Client: My target is a DUF5753 domain-containing protein from Nocardia, possibly just one domain of it. What is the site like?

Target: MATNAVDVREYPLLGGQTAYAVTRGTHTILVTPPSRISSPTHWEIWRLRSSCTLARARTAAEGIEHAHAILTR

Starting minibinder: MAKVFKSVQRSGDKTIRAFLEDGKTVKVEIRNKETGKVSTRYYPFKEVKILEESPNELLVFIDNKPFFLELVR

Modelled complex:
Amino acid sequence: MATNAVDVREYPLLGGQTAYAVTRGTHTILVTPPSRISSPTHWEIWRLRSSCTLARARTAAEGIEHAHAILTR
Amino acid sequence: MAKVFKSVQRSGDKTIRAFLEDGKTVKVEIRNKETGKVSTRYYPFKEVKILEESPNELLVFIDNKPFFLELVR
């Protein structure tokens, strides 16, 4: 298995939306849909286990692109 | 003995605290740092999607938002 490859896993959520886990090696970034708790209009990008958002995105695809860019830098 | 898990996050101008006790309602406390406004939401356990579980840590989704919760007792 190539640990340098970026993998995108889908995580179906309650209520019918999907979050994405974007992984390269041991680093995982979550791309999560809008939530009334903190970001009702934008997707959020999070390092796994982080207490802070890295970025926001208008769409899931844009969020995955951000995550991919972060992991490949 | 019932386990209690907690998380503290920052998202923009908000501090978000989540409290989970096994099998019970999850409390999510949202504090707006600029206005001082605090709102509290309660989620029944059936609305919590557990993605990863270990003795000391939970990764969950509540209302599309990820929480990385750590055991406190």

Consultant: The target's strands present Tyr11, Leu13, Ala19, Leu30, Thr32 and Trp46, a largely nonpolar surface, along with Glu44. Its loops add Ile37, Ser38, Arg36 and Arg49. All structures and effects on binding here are computational predictions, not measurements.

Client: Take the best design so far as the parent each time. What about Asn64His with Phe67Tyr in the binder?

Consultant: Loop residue Asn64 touches target Leu13 and Pro33 and hydrogen-bonds to Pro34's backbone; Phe67, on strand 7, meets target Ile37. The pair is computed to be unfavorable. His64 keeps those contacts, but Tyr67 only grazes Ile37, and binder Asp63 and Lys65 lose polar interactions, which may explain the cost.

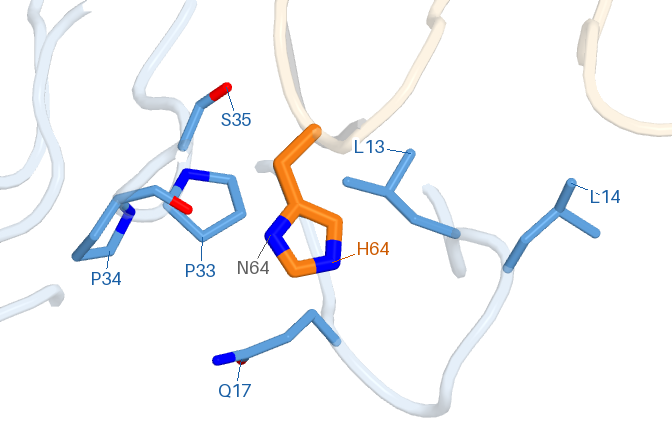
Asn64His near target Leu13, Gln17, Pro33 and Pro34, with the old side chain gray, the new one orange and target residues blue. In every panel, a dashed line is a polar contact in that particular model; the text follows the consensus of the predictions, so the two can differ.

Client: And Ile30Leu with Phe68Tyr?

Consultant: Ile30, on strand 3, contacts target Ile37, and Phe68, on strand 7, lies against target Arg49. This design is predicted to be neutral, so the parent stays. Both contacts survive, and Tyr68's added hydrogen bond to Arg49 brings no evident gain.

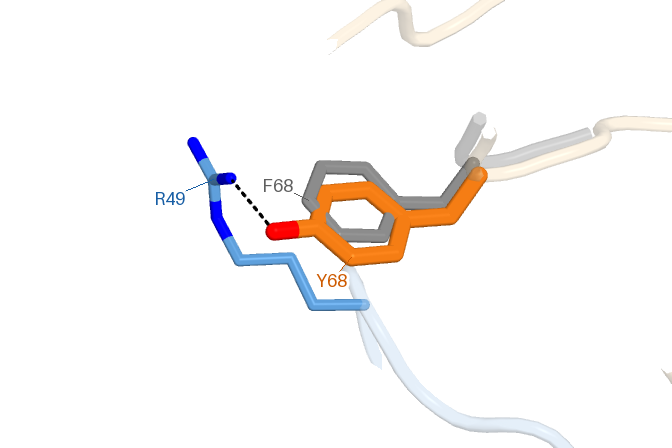
Phe68Tyr beside target Arg49.

Client: Ile30Val with Phe61Val?

Consultant: Ile30 touches target Ile37, while Phe61, on strand 6, covers target Leu13, Ala19 and Thr32. Predicted binding is essentially unchanged. Val30 hardly reaches Ile37 and Val61 retains only Leu13; new contacts elsewhere with target Ile37 and Ser38 may compensate.

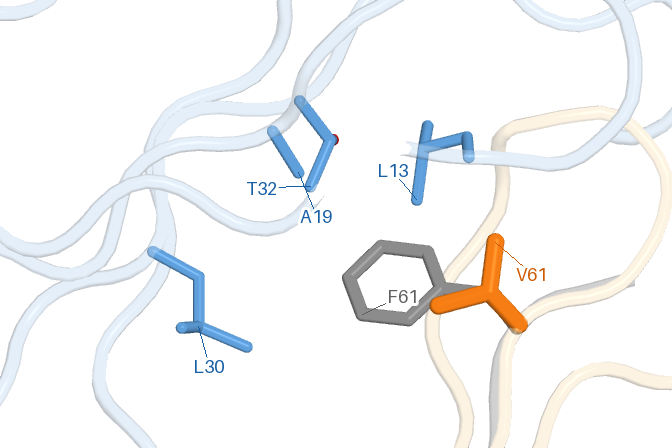
Phe61Val with target Leu13, Ala19, Leu30 and Thr32.

Client: What does Phe67Leu do alone?

Consultant: It replaces the ring resting on target Ile37, and the computed effect is neutral. Leu67 merely brushes target Trp46, suggesting the ring is dispensable.

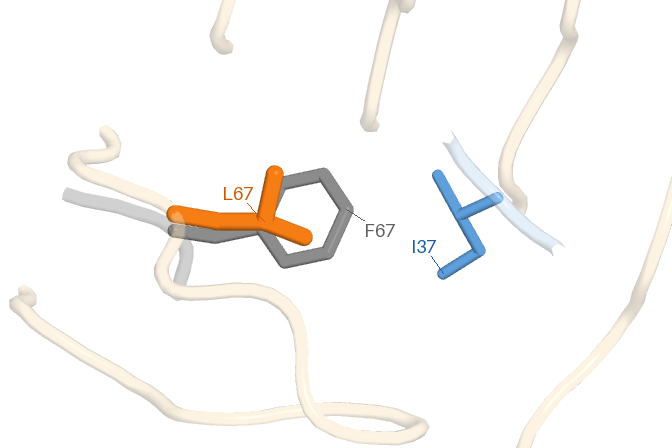
Phe67Leu beside target Ile37.

Client: Glu57Leu with Pro66Leu?

Consultant: Glu57, on strand 6, forms a salt bridge with target Arg49; Pro66, on strand 7, sits against target Leu30, Thr32 and Trp46. Together the substitutions are predicted to weaken binding. The bridge disappears and Leu66 keeps only Leu30. Either loss could be responsible.

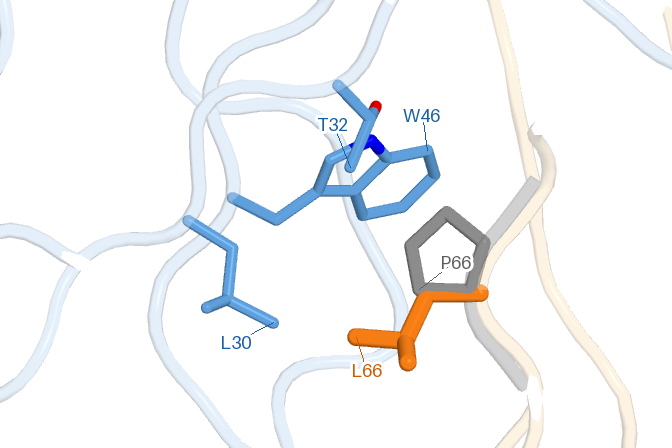
Pro66Leu with target Leu30, Thr32 and Trp46.

Client: How about Ser11Gln?

Consultant: Ser11, on strand 1, hydrogen-bonds to target Glu44. The substitution is predicted to be neutral. The longer glutamine keeps that bond and also reaches target Ser38, perhaps at a cost in flexibility.

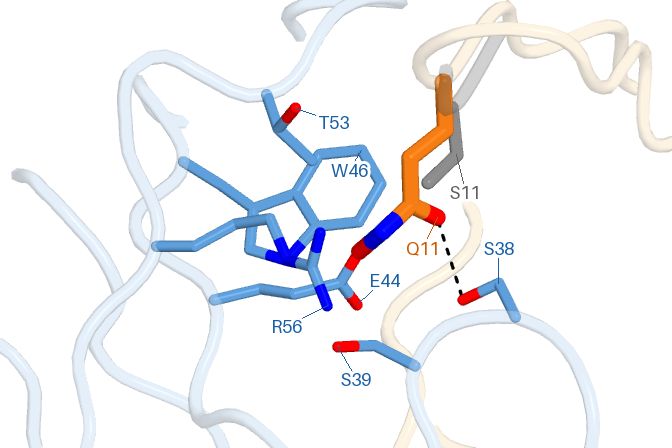
Ser11Gln near target Ser38, Glu44 and Trp46.

Client: And Lys14Leu?

Consultant: Lys14, on strand 2, scarcely meets target Ile37 and Ser38. The predicted effect is positive, and this becomes the parent. Leucine settles against Ser38, and binder Asp63 gains a salt bridge with target Arg36. Closer packing along this target loop may be the reason.

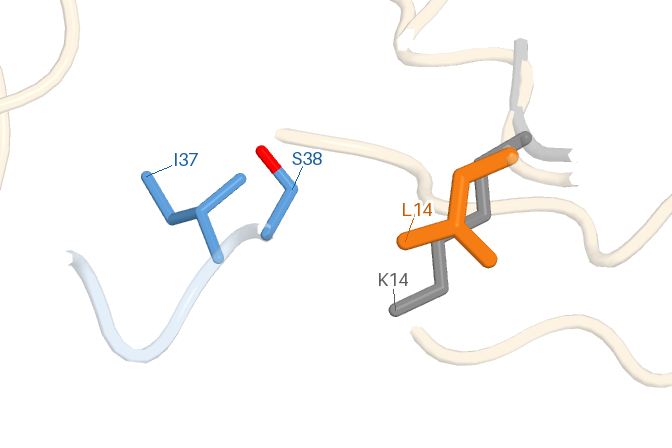
Lys14Leu beside target Ile37 and Ser38.

Client: Lys49Gln with Lys65His?

Consultant: Lys49, on strand 5, touches target Leu14 and hydrogen-bonds to Pro12's backbone. Lys65, on strand 7, contacts target Ile37, bonds to Ser38 and pairs with Glu44. The design is computed to be strongly favorable, and both substitutions carry forward. Gln49 bonds to the backbones of target Pro12 and Leu14 and adds contact with Leu13. His65 gives up the salt bridge but keeps the Ser38 bond and meets target Trp46. An amide that both donates and accepts hydrogen bonds could help, as could a ring against tryptophan; their shares cannot be separated.

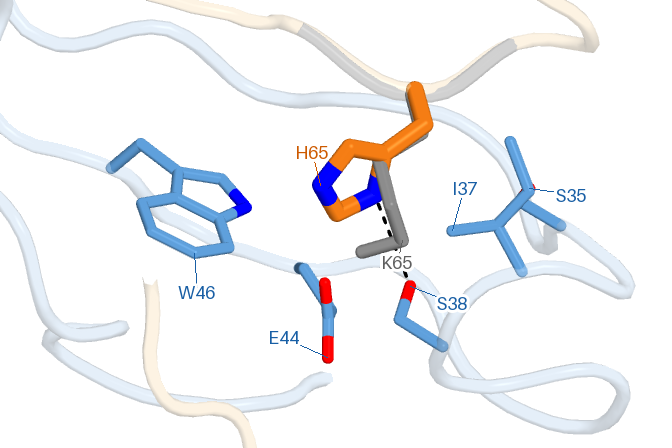
Lys65His with target Ile37, Ser38, Glu44 and Trp46.

Client: What about Glu34Lys?

Consultant: This binder loop position has no lasting target contact. Reversing its charge is predicted to be neutral, probably because lysine finds no partner either.

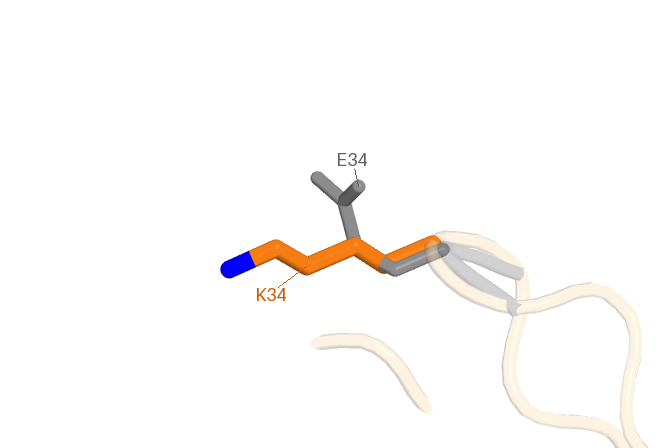
Glu34Lys, with no target residue near enough to draw.

Client: Ser11Gln with Phe61Ala?

Consultant: In this parent, Ser11 bonds to target Glu44 and Arg56, and Phe61 covers target Leu13, Ala19 and Thr32. The predicted effect is negative. Gln11 trades those bonds for one to target Ser38, while Ala61 barely reaches Leu13. Uncovering the nonpolar patch seems the likelier cause, though Ser11Gln was neutral only in an earlier parent.

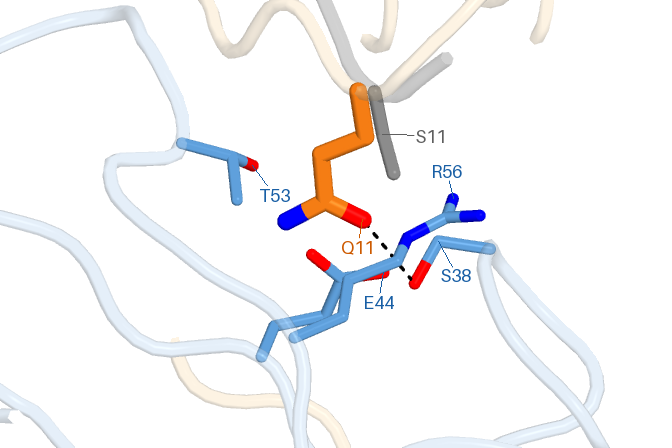
Ser11Gln with target Ser38, Glu44, Thr53 and Arg56.

Client: Glu52Asp with Leu59Pro?

Consultant: Glu52, on strand 5, pairs with target Arg49, and Leu59, on strand 6, touches target Leu48. This is predicted to be strongly deleterious. The shorter Asp52 loses the bridge, and Pro59 contacts target Leu30 instead of Leu48. Lacking a backbone NH, proline may also disrupt the strand.

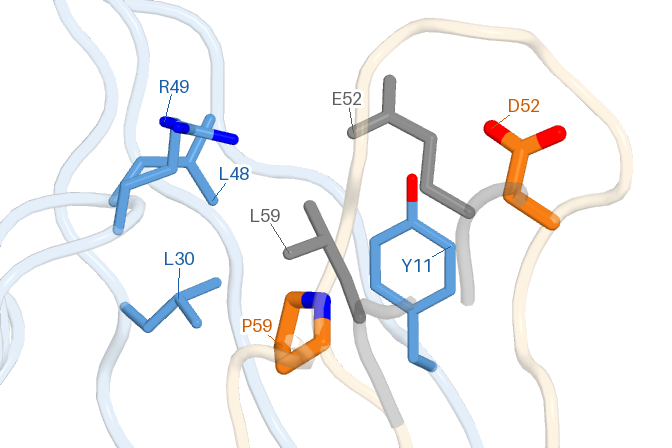
Leu59Pro and Glu52Asp with target Tyr11, Leu30, Leu48 and Arg49.

Client: Ser7Ala with Asp22Val?

Consultant: Neither Ser7, on strand 1, nor Asp22, in a loop, steadily touches the target. The pair is predicted to be beneficial and joins the parent. The new residues make no steady contact either. Binder Val28 regains contact with target Ile37, but the contacts do not really explain the gain.

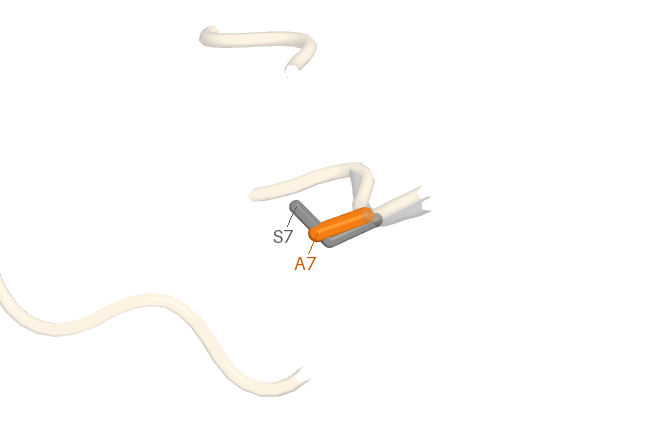
Ser7Ala, with no target residue close enough to show.

Client: And Ser11Thr?

Consultant: Serine bonds to target Glu44 and Arg56. The computed effect is neutral, leaving the parent in place. Threonine keeps both bonds and adds contacts with target Ser38, Trp46 and Thr53, so the shared hydroxyl may be sufficient.

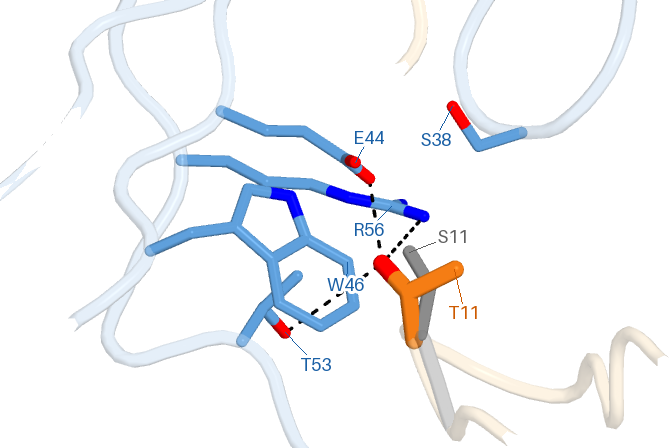
Ser11Thr among target Ser38, Glu44, Trp46, Thr53 and Arg56.

Client: Asp63Glu?

Consultant: Loop residue Asp63 pairs with target Arg36, touches Ile37 and bonds through its backbone to Ser35. Predicted binding stays about level. Glu63 keeps the backbone bond and rests against Arg36 without the bridge, suggesting that bridge is not essential.

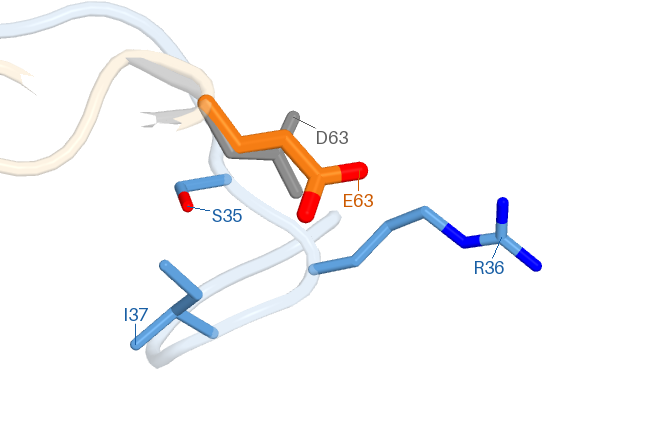
Asp63Glu beside target Ser35, Arg36 and Ile37.

Client: Tyr43Met with Gln49Ile?

Consultant: Tyr43, on strand 4, touches target Ile37. Gln49 lies against target Tyr11, Leu13 and Leu14 and bonds to the backbone there. The combination is computed to be unfavorable. Met43 loses steady contact, and Ile49 keeps some packing but its side chain cannot hydrogen-bond. Both losses plausibly matter.

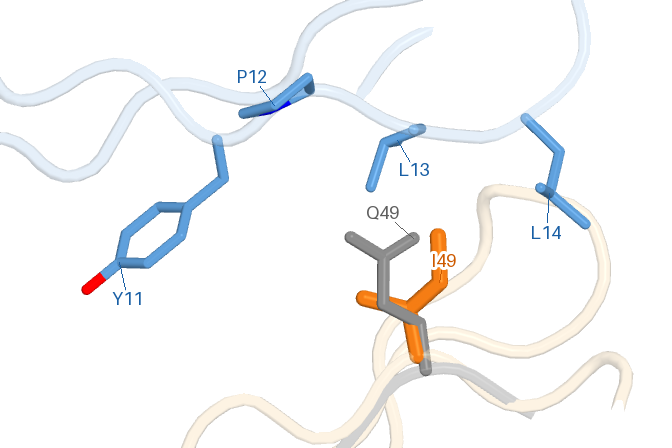
Gln49Ile with target Tyr11, Pro12, Leu13 and Leu14.

Client: Glu47Asp with Phe61Lys?

Consultant: Loop residue Glu47 skims target Leu14, while Phe61 covers target Tyr11, Leu13, Ala19 and Thr32. The predicted effect is strongly negative. No reliable bound arrangement emerges, so new contacts are unknown. A charge on that nonpolar patch is the likelier culprit, though it is not tested alone.

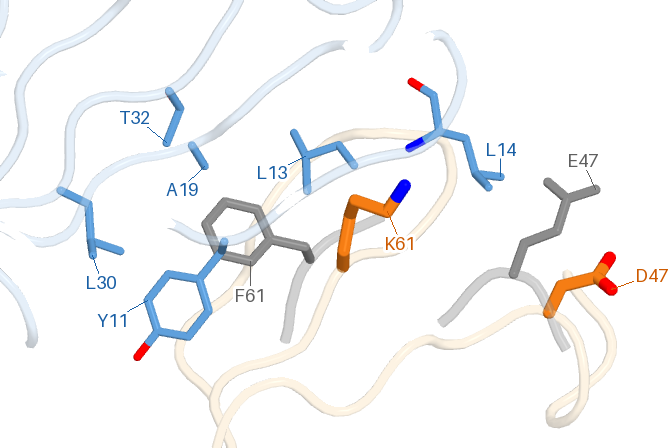
Phe61Lys and Glu47Asp with target Tyr11, Leu13, Leu14, Ala19 and Thr32.

Client: Which design comes out best overall?

Consultant: The one carrying Ser7Ala, Lys14Leu, Asp22Val, Lys49Gln and Lys65His, which is predicted to bind far better than the start.

Its sequence: MAKVFKAVQRSGDLTIRAFLEVGKTVKVEIRNKETGKVSTRYYPFKEVQILEESPNELLVFIDNHPFFLELVR

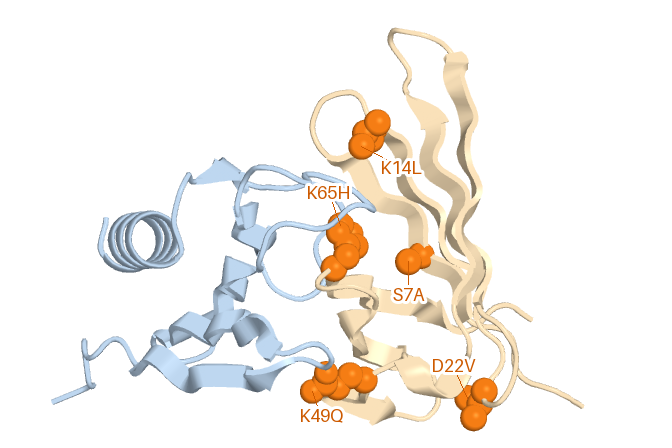
The final complex, with the target pale blue, the binder pale orange and side chains that differ from the start as orange spheres.

Client: So what does this target want from a binder?

Consultant: The predictions favor an amide at binder position 49, bonding to the target backbone, together with histidine at 65 against target Ile37 and Trp46. They also favor leucine at 14 beside target Ser38 and, for unclear reasons, alanine at 7 with valine at 22.

They support keeping a hydrophobic side chain larger than alanine at 61 over target Leu13, proline at 66 against target Trp46, a hydrogen-bonding residue at 11 facing target Glu44, and glutamates at 52 and 57 by target Arg49, although much of this rests on paired substitutions. They argue against a charge at 61, proline at 59, and stripping the hydrogen bonds from 49. Extra contacts alone often leave predicted binding unchanged.